# Editing a nanobody against a Peptidase M15A C-terminal domain-containing protein

The target is a Peptidase M15A C-terminal domain-containing protein.

Target sequence, possibly a single domain: MPHKISQHFHRIEFACNCGCGFDTVDVDTLAILEAARTHFGRPVVVNSGCRCPEYTAKVGGAPNSQHTLGRAADIRVQGVEPDEVYDWLAANFPATSLGRYQTFTHVDTRTHGPARW

Starting nanobody, numbered sequentially rather than by an antibody scheme: EVQLVESGGGLVQPGGSLRLSCAASGFTLSDYTMAWFRQAPGKEREGVSGIRTITGTTYYADSVKGRFTISSDNAKNTVYLQMNSLRPEDTAVYYCARGPPEADFVLLSNYLQYWGKGTLVTVSS

In silico complex, binder last:
Amino acid sequence: MPHKISQHFHRIEFACNCGCGFDTVDVDTLAILEAARTHFGRPVVVNSGCRCPEYTAKVGGAPNSQHTLGRAADIRVQGVEPDEVYDWLAANFPATSLGRYQTFTHVDTRTHGPARW
Amino acid sequence: EVQLVESGGGLVQPGGSLRLSCAASGFTLSDYTMAWFRQAPGKEREGVSGIRTITGTTYYADSVKGRFTISSDNAKNTVYLQMNSLRPEDTAVYYCARGPPEADFVLLSNYLQYWGKGTLVTVSS
């Protein structure tokens, strides 16, 4: 059985894309994703969760990327526009850092935020 | 309207050099992340090099490190890719792309928002 770490999410969904096994998503980040799942009532797809330093370097990651700390997730909500997800998160989690992209929303729980883009 | 126009592609022999240019309009280059991507026939688009213009930080795919150099000229609103020691496997259409200043992964295509039409580079004997 896949290891569930919350009501709607399994640990494997957050594993680094390189296959190294880094999957230690921050509990505060996970709680925000659960809130989004409950609010929208639709599956939340984690496009990117944890990213190890080696993979991050290969793909041009920022020096302070929160994916390397397990504090970030890039998500889609099925059937919901990325801008709607961004706007809801901004309104309901004002201390959370958010990135606006055309096909997904970046969410992170960095300790010296919030950053918005 | 944001526009990115690549130029400088062409046919070159292995070991040769080319300089690609990406002329940007509709925005100030220094406010954004810029990158070069390439796509060979039958392959997925892959990140080649990127620059965070605010900090000047540069990034290179392992396959091009030491051979390619990204730079920018803010006065001309233009990004360059100097390609040296070219190999047949560098043959591709090269695209210029723009992302937000804080783009987290500049060599992953999902983190770029605007794309040029591309310029063809062919490396062949």
């Amino acid at each position: 059985m896949p290891h569930k770490i919350s009501q709607h999410f399994h640990r494997i969904e957050f594993a680094c894309n390189c296959g190294c096994g880094f999957d230690t998503v921050d509990v505060d980040t996970l709680a925000i994703l659960e809130a989004a799942r409950t609010h929208f009532g639709r599956p939340v797809v984690v496009n990117s969760g944890c990213r190890c330093p080696e993979y991050t370097a290969k793909v041009g990651g920022a020096p302070n990327s929160q994916h390397t700390l397990g504090r970030a997730a890039d998500i889609r909500v099925q059937g919901v526009e990325p801008d709607e997800v961004y706007d809801w998160l901004a309104a309901n989690f004002p201390a959370t850092s958010l990135g606006r992209y055309q096909t997904f929303t970046h969410v992170d729980t960095r300790t010296h935020g919030p950053a918005r883009w | 309207e944001v526009q990115l126009v690549e130029s400088g592609g062409g046919l070159v022999q292995p070991g040769g050099s080319l300089r690609l240019s990406c002329a940007a309009s509709g925005f100030t280059l220094s406010d954004y992340t810029m990158a070069w991507f390439r796509q060979a026939p039958g392959k997925e688009r892959e990140g080649v090099s990127g620059i965070r213009t605010i900090t000047g930080t540069t990034y290179y795919a392992d396959s091009v490190k030491g051979r390619f150099t990204i730079s920018s000229d803010n006065a001309k609103n233009t990004v360059y890719l100097q390609m040296n020691s070219l190999r047949p496997e560098d043959t591709a259409v090269y695209y210029c792309a723009r992302g937000p200043p804080e783009a987290d992964f500049v060599l992953l295509s999902n983190y770029l928002q605007y794309w040029g039409k591309g310029t063809l580079v062919t490396v062949s004997s």

Every structure here is a prediction, and every statement about binding is inferred from those structures, with nothing measured.

## The aromatic side chains of CDR3 and CDR2

Problem 1. The starting nanobody is the template, meaning the best design so far. What does Y111G, in its CDR3 loop, do?

Solution. Predicted binding is greatly reduced. In the template, Y111 hydrogen-bonds to target D74 and rests against target D74, Y101 and F104. Glycine has no side chain to do either job and also loosens the backbone, which probably explains why the variant cannot be placed reliably on the target.

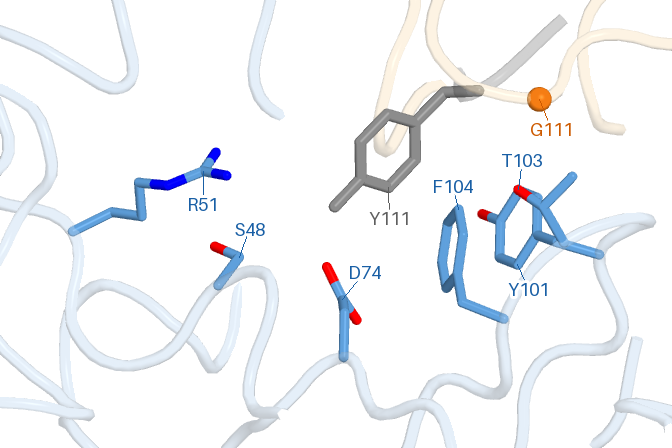
Y111G laid onto the template's pose, with the old side chain in gray, the new residue in orange and target residues, including D74, Y101 and F104, in blue. Throughout, dashed lines are the polar contacts of just the one model drawn; the description keeps to bonds found in a majority of the models.

Problem 2. How does a larger aromatic residue fare at the same binder position, in Y111W?

Solution. The edit is predicted to be very harmful, leaving no dependable binding arrangement. Tryptophan lacks tyrosine's hydroxyl, the likely partner of target D74, and its wider ring may not fit beside target Y101 and F104.

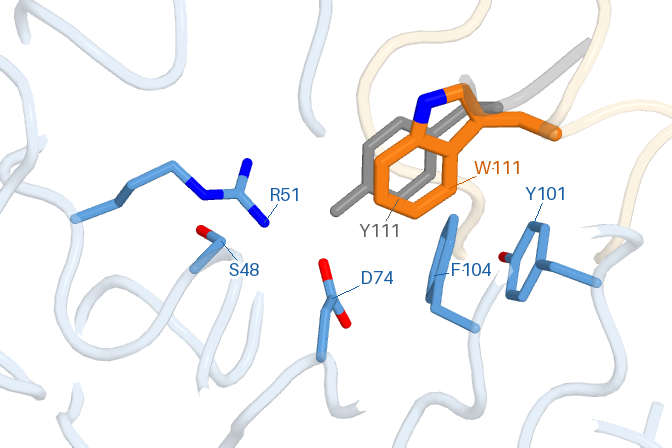
Y111W beside target D74, Y101 and F104.

Problem 3. F105Y adds a hydroxyl to another CDR3 ring. What follows?

Solution. Predicted binding is essentially unchanged, and the template keeps F105. Either ring lies against target R51, T56, V59, G61 and H67. Y105 adds a hydrogen bond to target S65, and binder D104 gains one to target H106. Such bonds may only repay the cost of pulling polar groups away from water.

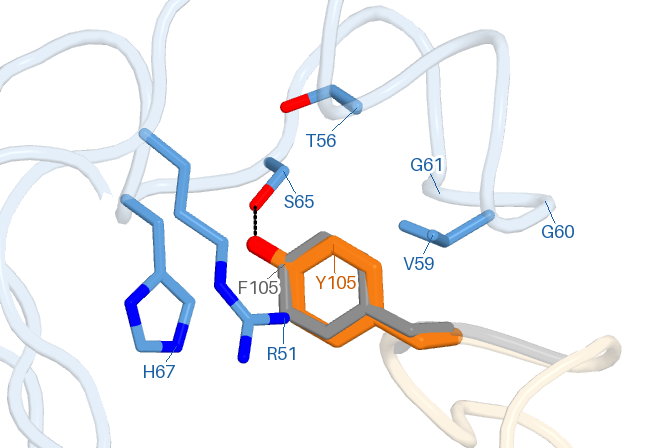
F105Y among target R51, T56, V59, S65 and H67.

Problem 4. What if that binder ring gives way to an amide, in F105Q?

Solution. Predicted binding is sharply reduced. The ring's packing is gone, and no trustworthy complex emerges. One possibility is that glutamine brings a problem of its own: a flexible, polar side chain may be costly to bury beside target V59 without well-placed partners.

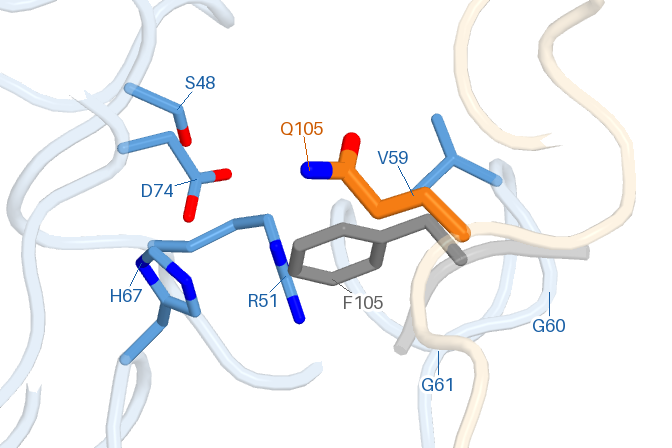
F105Q near target R51, V59, G61 and H67.

Problem 5. In the binder's CDR2, Y59F removes a hydroxyl. Does it matter?

Solution. Yes, the edit is predicted to be harmful. Y59 leans on target G60, whereas the variant has no well-defined position on the target. Phenylalanine should be able to pack similarly, so the template's contacts do not explain the loss.

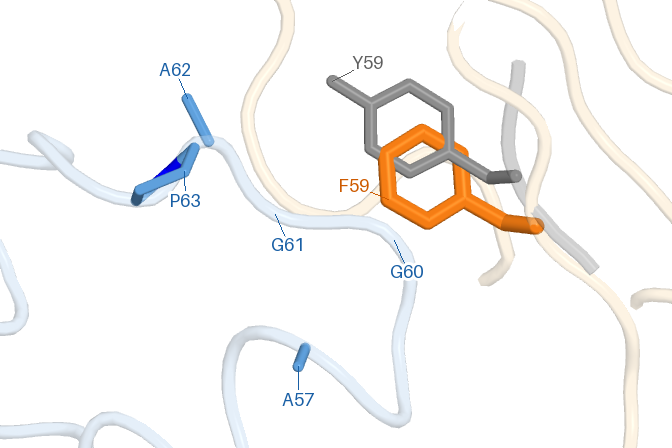
Y59F alongside target G60, G61, A62 and P63.

Problem 6. Back in CDR3, how does the aliphatic replacement Y111L compare with the template?

Solution. Predicted binding is greatly reduced, and the variant's placement is uncertain. Leucine is hydrophobic, but it offers neither a hydrogen bond to target D74 nor a flat face to target Y101 and F104. Taken with the glycine and tryptophan variants, this suggests that the site needs tyrosine's particular shape and polarity.

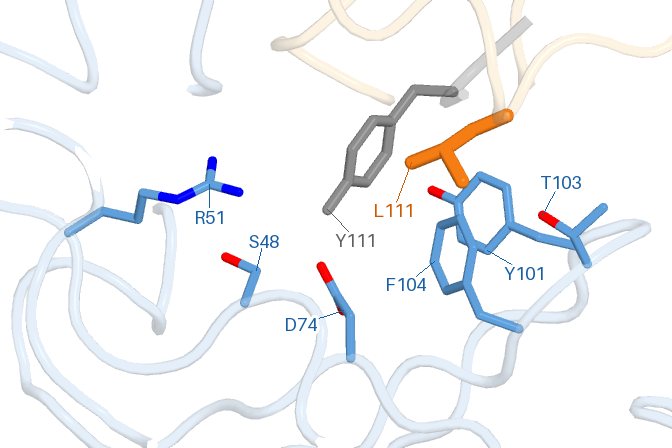
Y111L laid onto the template's pose, near target D74, Y101 and F104.

## Around target F104 and the V59 to G61 segment

Problem 7. N110V swaps a polar CDR3 side chain for a nonpolar one of similar size. What is the effect?

Solution. Predicted binding is improved, and N110V joins the template. N110 only grazes target Y101 and F104, while V110 settles against target F104. Valine's methyl groups plausibly suit that aromatic surface better than an amide does. Elsewhere, binder Y59 gains contact with target G61.

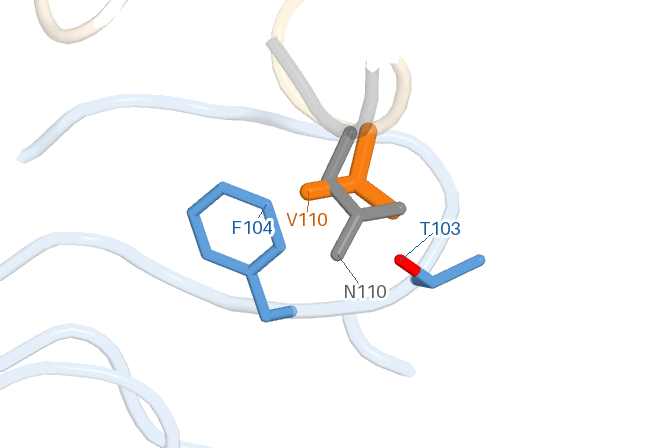
N110V next to target T103 and F104.

Problem 8. With V110 in the template, what does the CDR2 edit Y59F do?

Solution. Here it is predicted to be very harmful. Y59 now touches both target G60 and G61, and again the variant finds no reliable fit. Losses on two templates suggest that the hydroxyl matters, perhaps through a polar interaction with the exposed backbone of these glycines.

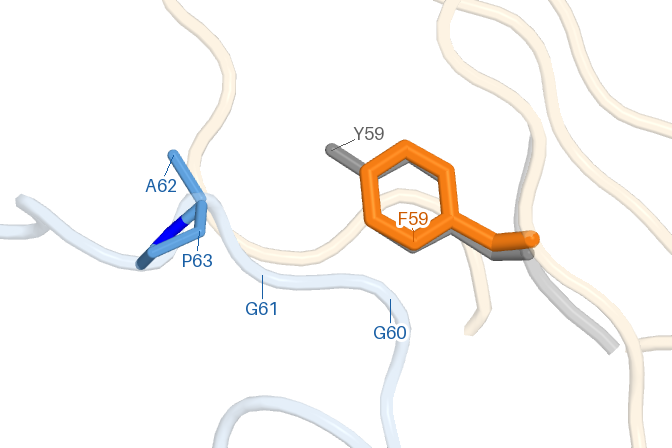
Y59F on the V110 template, with target G60, G61, A62 and P63.

Problem 9. L107R puts a positive charge into CDR3. How does the variant fare?

Solution. Predicted binding is strongly reduced, with no convincing complex. L107 packs against target V59 and G60, and its backbone hydrogen-bonds to that of target V59. Arginine could make the same backbone bond in principle, but its long, charged side chain probably fits this small nonpolar patch poorly.

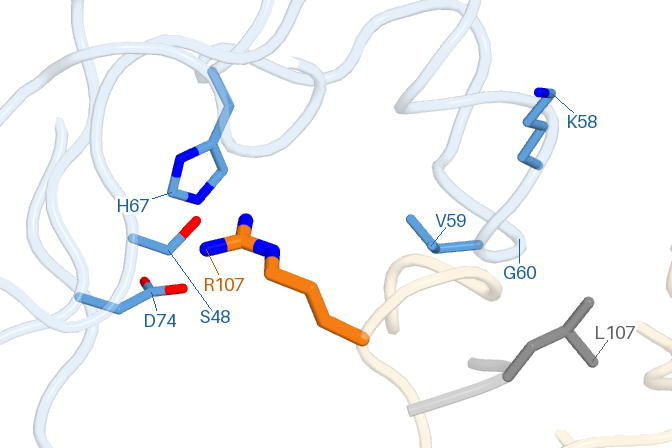
L107R laid onto the template's pose, near target K58, V59 and G60.

## The patch at target W117

Problem 10. Near the start of CDR3, P100H replaces a proline. What happens?

Solution. The edit is predicted to be helpful, so the template now carries N110V and P100H. P100 contacts target Y101 and W117, while H100 keeps only the contact with target W117. The contacts alone do not account for the gain. Histidine may pair better with the tryptophan ring, or removing proline may let the loop relax.

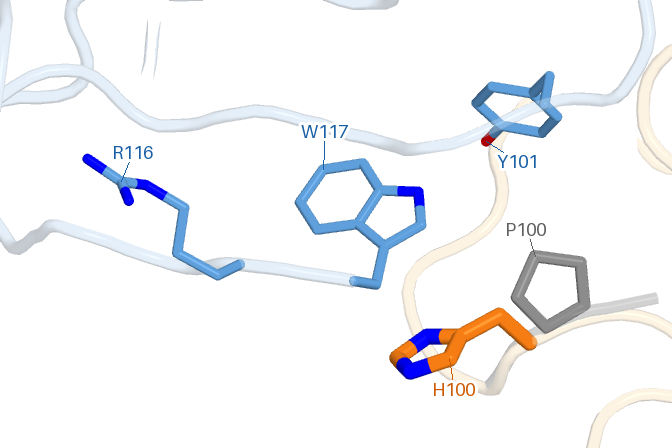
P100H with target Y101, R116 and W117.

Problem 11. What does histidine do a little further along CDR3, in E102H?

Solution. Predicted binding is reduced, and E102 stays. In this template, E102 forms a salt bridge with target R110 and lies against target W117. H102 keeps the packing but loses the salt bridge, and binder Q113 loses its hydrogen bond to the backbone of target R100. The missing negative charge is the likeliest cause.

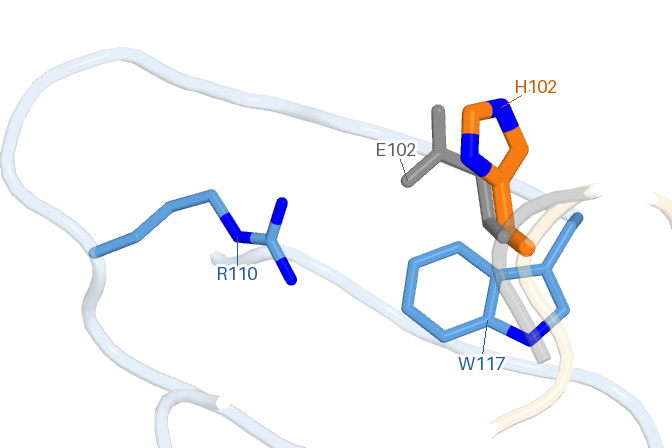
E102H beside target R110 and W117.

## The middle of CDR3 and neighboring CDR2

Problem 12. V106I lengthens a CDR3 side chain by one carbon. Does that make a difference?

Solution. It does: predicted binding is improved, and V106I is carried forward. Both residues make backbone hydrogen bonds with target V59 and G60 and rest on target G60. The visible change lies elsewhere, as binder Y111 gains a hydrogen bond to target S48. The extra bulk may seat the whole loop more favorably.

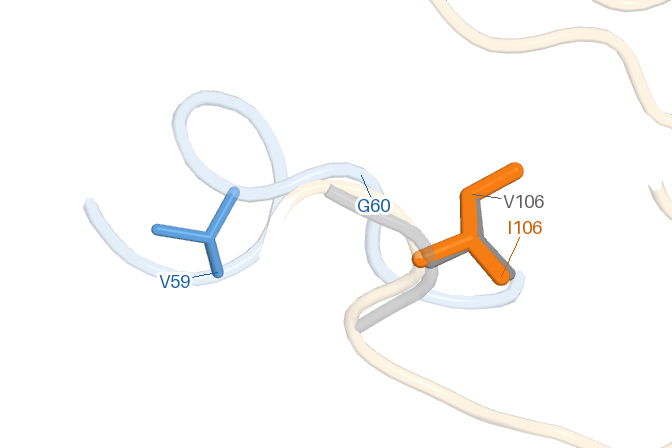
V106I against target V59 and G60.

Problem 13. T53I makes a CDR2 position more hydrophobic. What is the result?

Solution. The edit is predicted to be harmless but brings no gain, so the template keeps T53. Neither side chain makes lasting contact with the target, so the added nonpolar surface presumably has nothing there to cover.

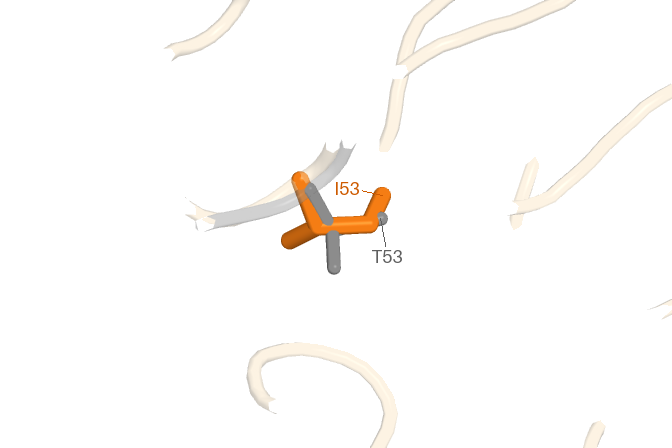
T53I, with no target residue close enough to be drawn.

Problem 14. F105A trims a CDR3 ring down to a methyl group. How does this variant compare?

Solution. Predicted binding is about unchanged, and F105 remains in the template. F105 touches target R51, T56, V59, G61 and H67 and shares a backbone hydrogen bond with target G60. A105 keeps only the contact with target V59.

Other binder residues shift partners. D104 gains a salt bridge with target R51 and stops packing against target G61 and S65, while Y111 trades its hydrogen bond to target S48 for one to target R51. These new interactions may offset the missing ring. Although F105Q belongs to an earlier template, the contrast suggests that its harm comes more from adding glutamine than from removing phenylalanine.

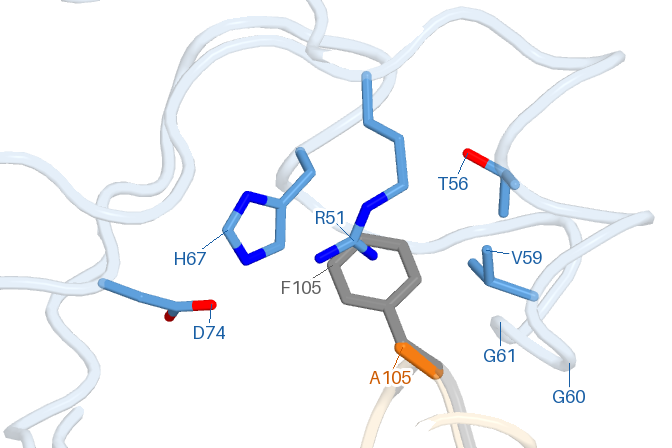
F105A among target R51, T56, V59, G61 and H67.

Problem 15. L107F exchanges an aliphatic CDR3 side chain for an aromatic one. What does it do?

Solution. The edit is predicted to be very harmful. The template's L107 meets target V59 through packing and a backbone hydrogen bond, but the variant cannot be positioned with confidence. Since both phenylalanine and arginine fare badly, size and shape probably matter here, and hydrophobicity alone is not enough.

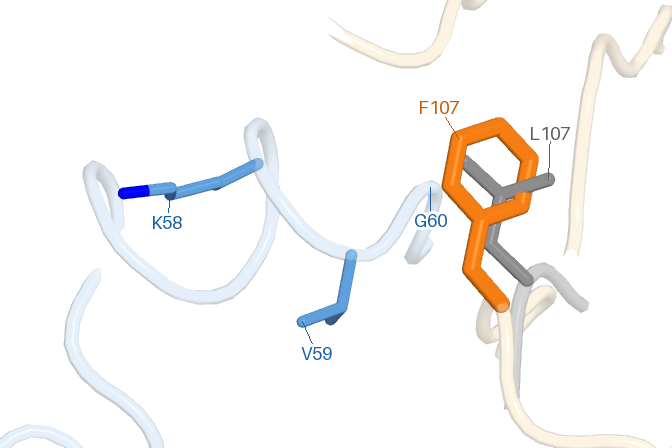
L107F near target K58, V59 and G60.

Problem 16. What comes of shortening the adjacent binder side chain, in I106A?

Solution. Predicted binding is greatly reduced, and no reliable arrangement remains. I106 covers target G60 and hydrogen-bonds through its backbone to target V59 and G60. Alanine has the same backbone atoms, so the side chain appears to support that pairing. Valine and isoleucine both branch at the beta carbon, which favors an extended backbone, and alanine may lose this bias along with the packing.

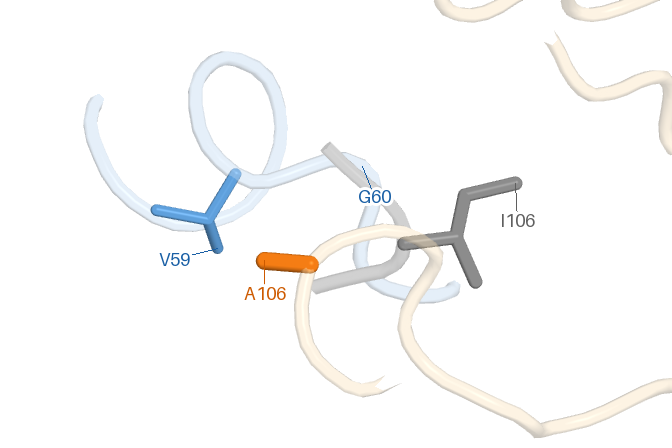
I106A beside target V59 and G60.

## The whole interface

The best design carries N110V, P100H and V106I, and its predicted binding is greatly improved over the start, with a confidently modelled interface.

Final nanobody: EVQLVESGGGLVQPGGSLRLSCAASGFTLSDYTMAWFRQAPGKEREGVSGIRTITGTTYYADSVKGRFTISSDNAKNTVYLQMNSLRPEDTAVYYCARGHPEADFILLSVYLQYWGKGTLVTVSS

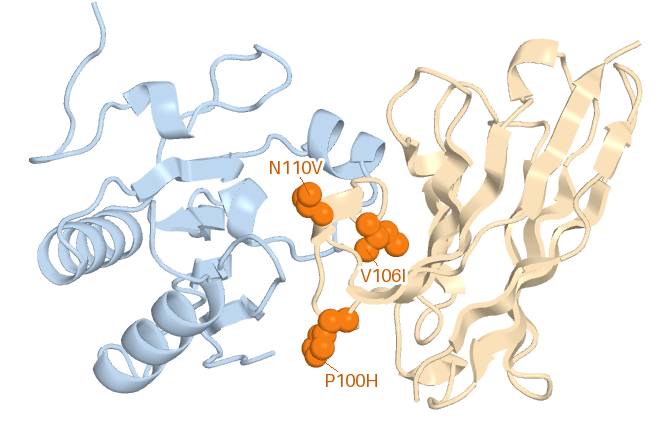
The final complex, with the target in pale blue, the binder in pale orange and the side chains changed by P100H, V106I and N110V as orange spheres.

The predictions favor a binder that grips the target's V59 to G61 segment by its backbone. Binder positions 106 and 107 supply main-chain hydrogen bonds and do best with isoleucine and leucine, respectively, while binder L108 also covers target V59. From CDR2, R52 hydrogen-bonds to the backbone of target G60 and Y59 to that of target G61, a bond in the final complex that may explain the preference for tyrosine. Binder D104 adds hydrogen bonds to target A62 and S65, though no variant tests binder R52, D104 or L108 directly.

Around this core, the predictions favor tyrosine at binder position 111, to reach target S48 and D74 while packing against target Y101 and F104. They also favor a small nonpolar residue at 110 for target F104, histidine over proline at 100 for target W117, and a negative charge at 102 for target R110.

Binder position 105 tolerates tyrosine or alanine despite the ring's broad contacts, and position 53 tolerates isoleucine. The binder edits predicted to be harmful, and so best avoided, are glutamine at 105, alanine at 106, a bulkier residue at 107, loss of the acid at 102, loss of the hydroxyl at 59, and glycine, leucine or tryptophan at 111.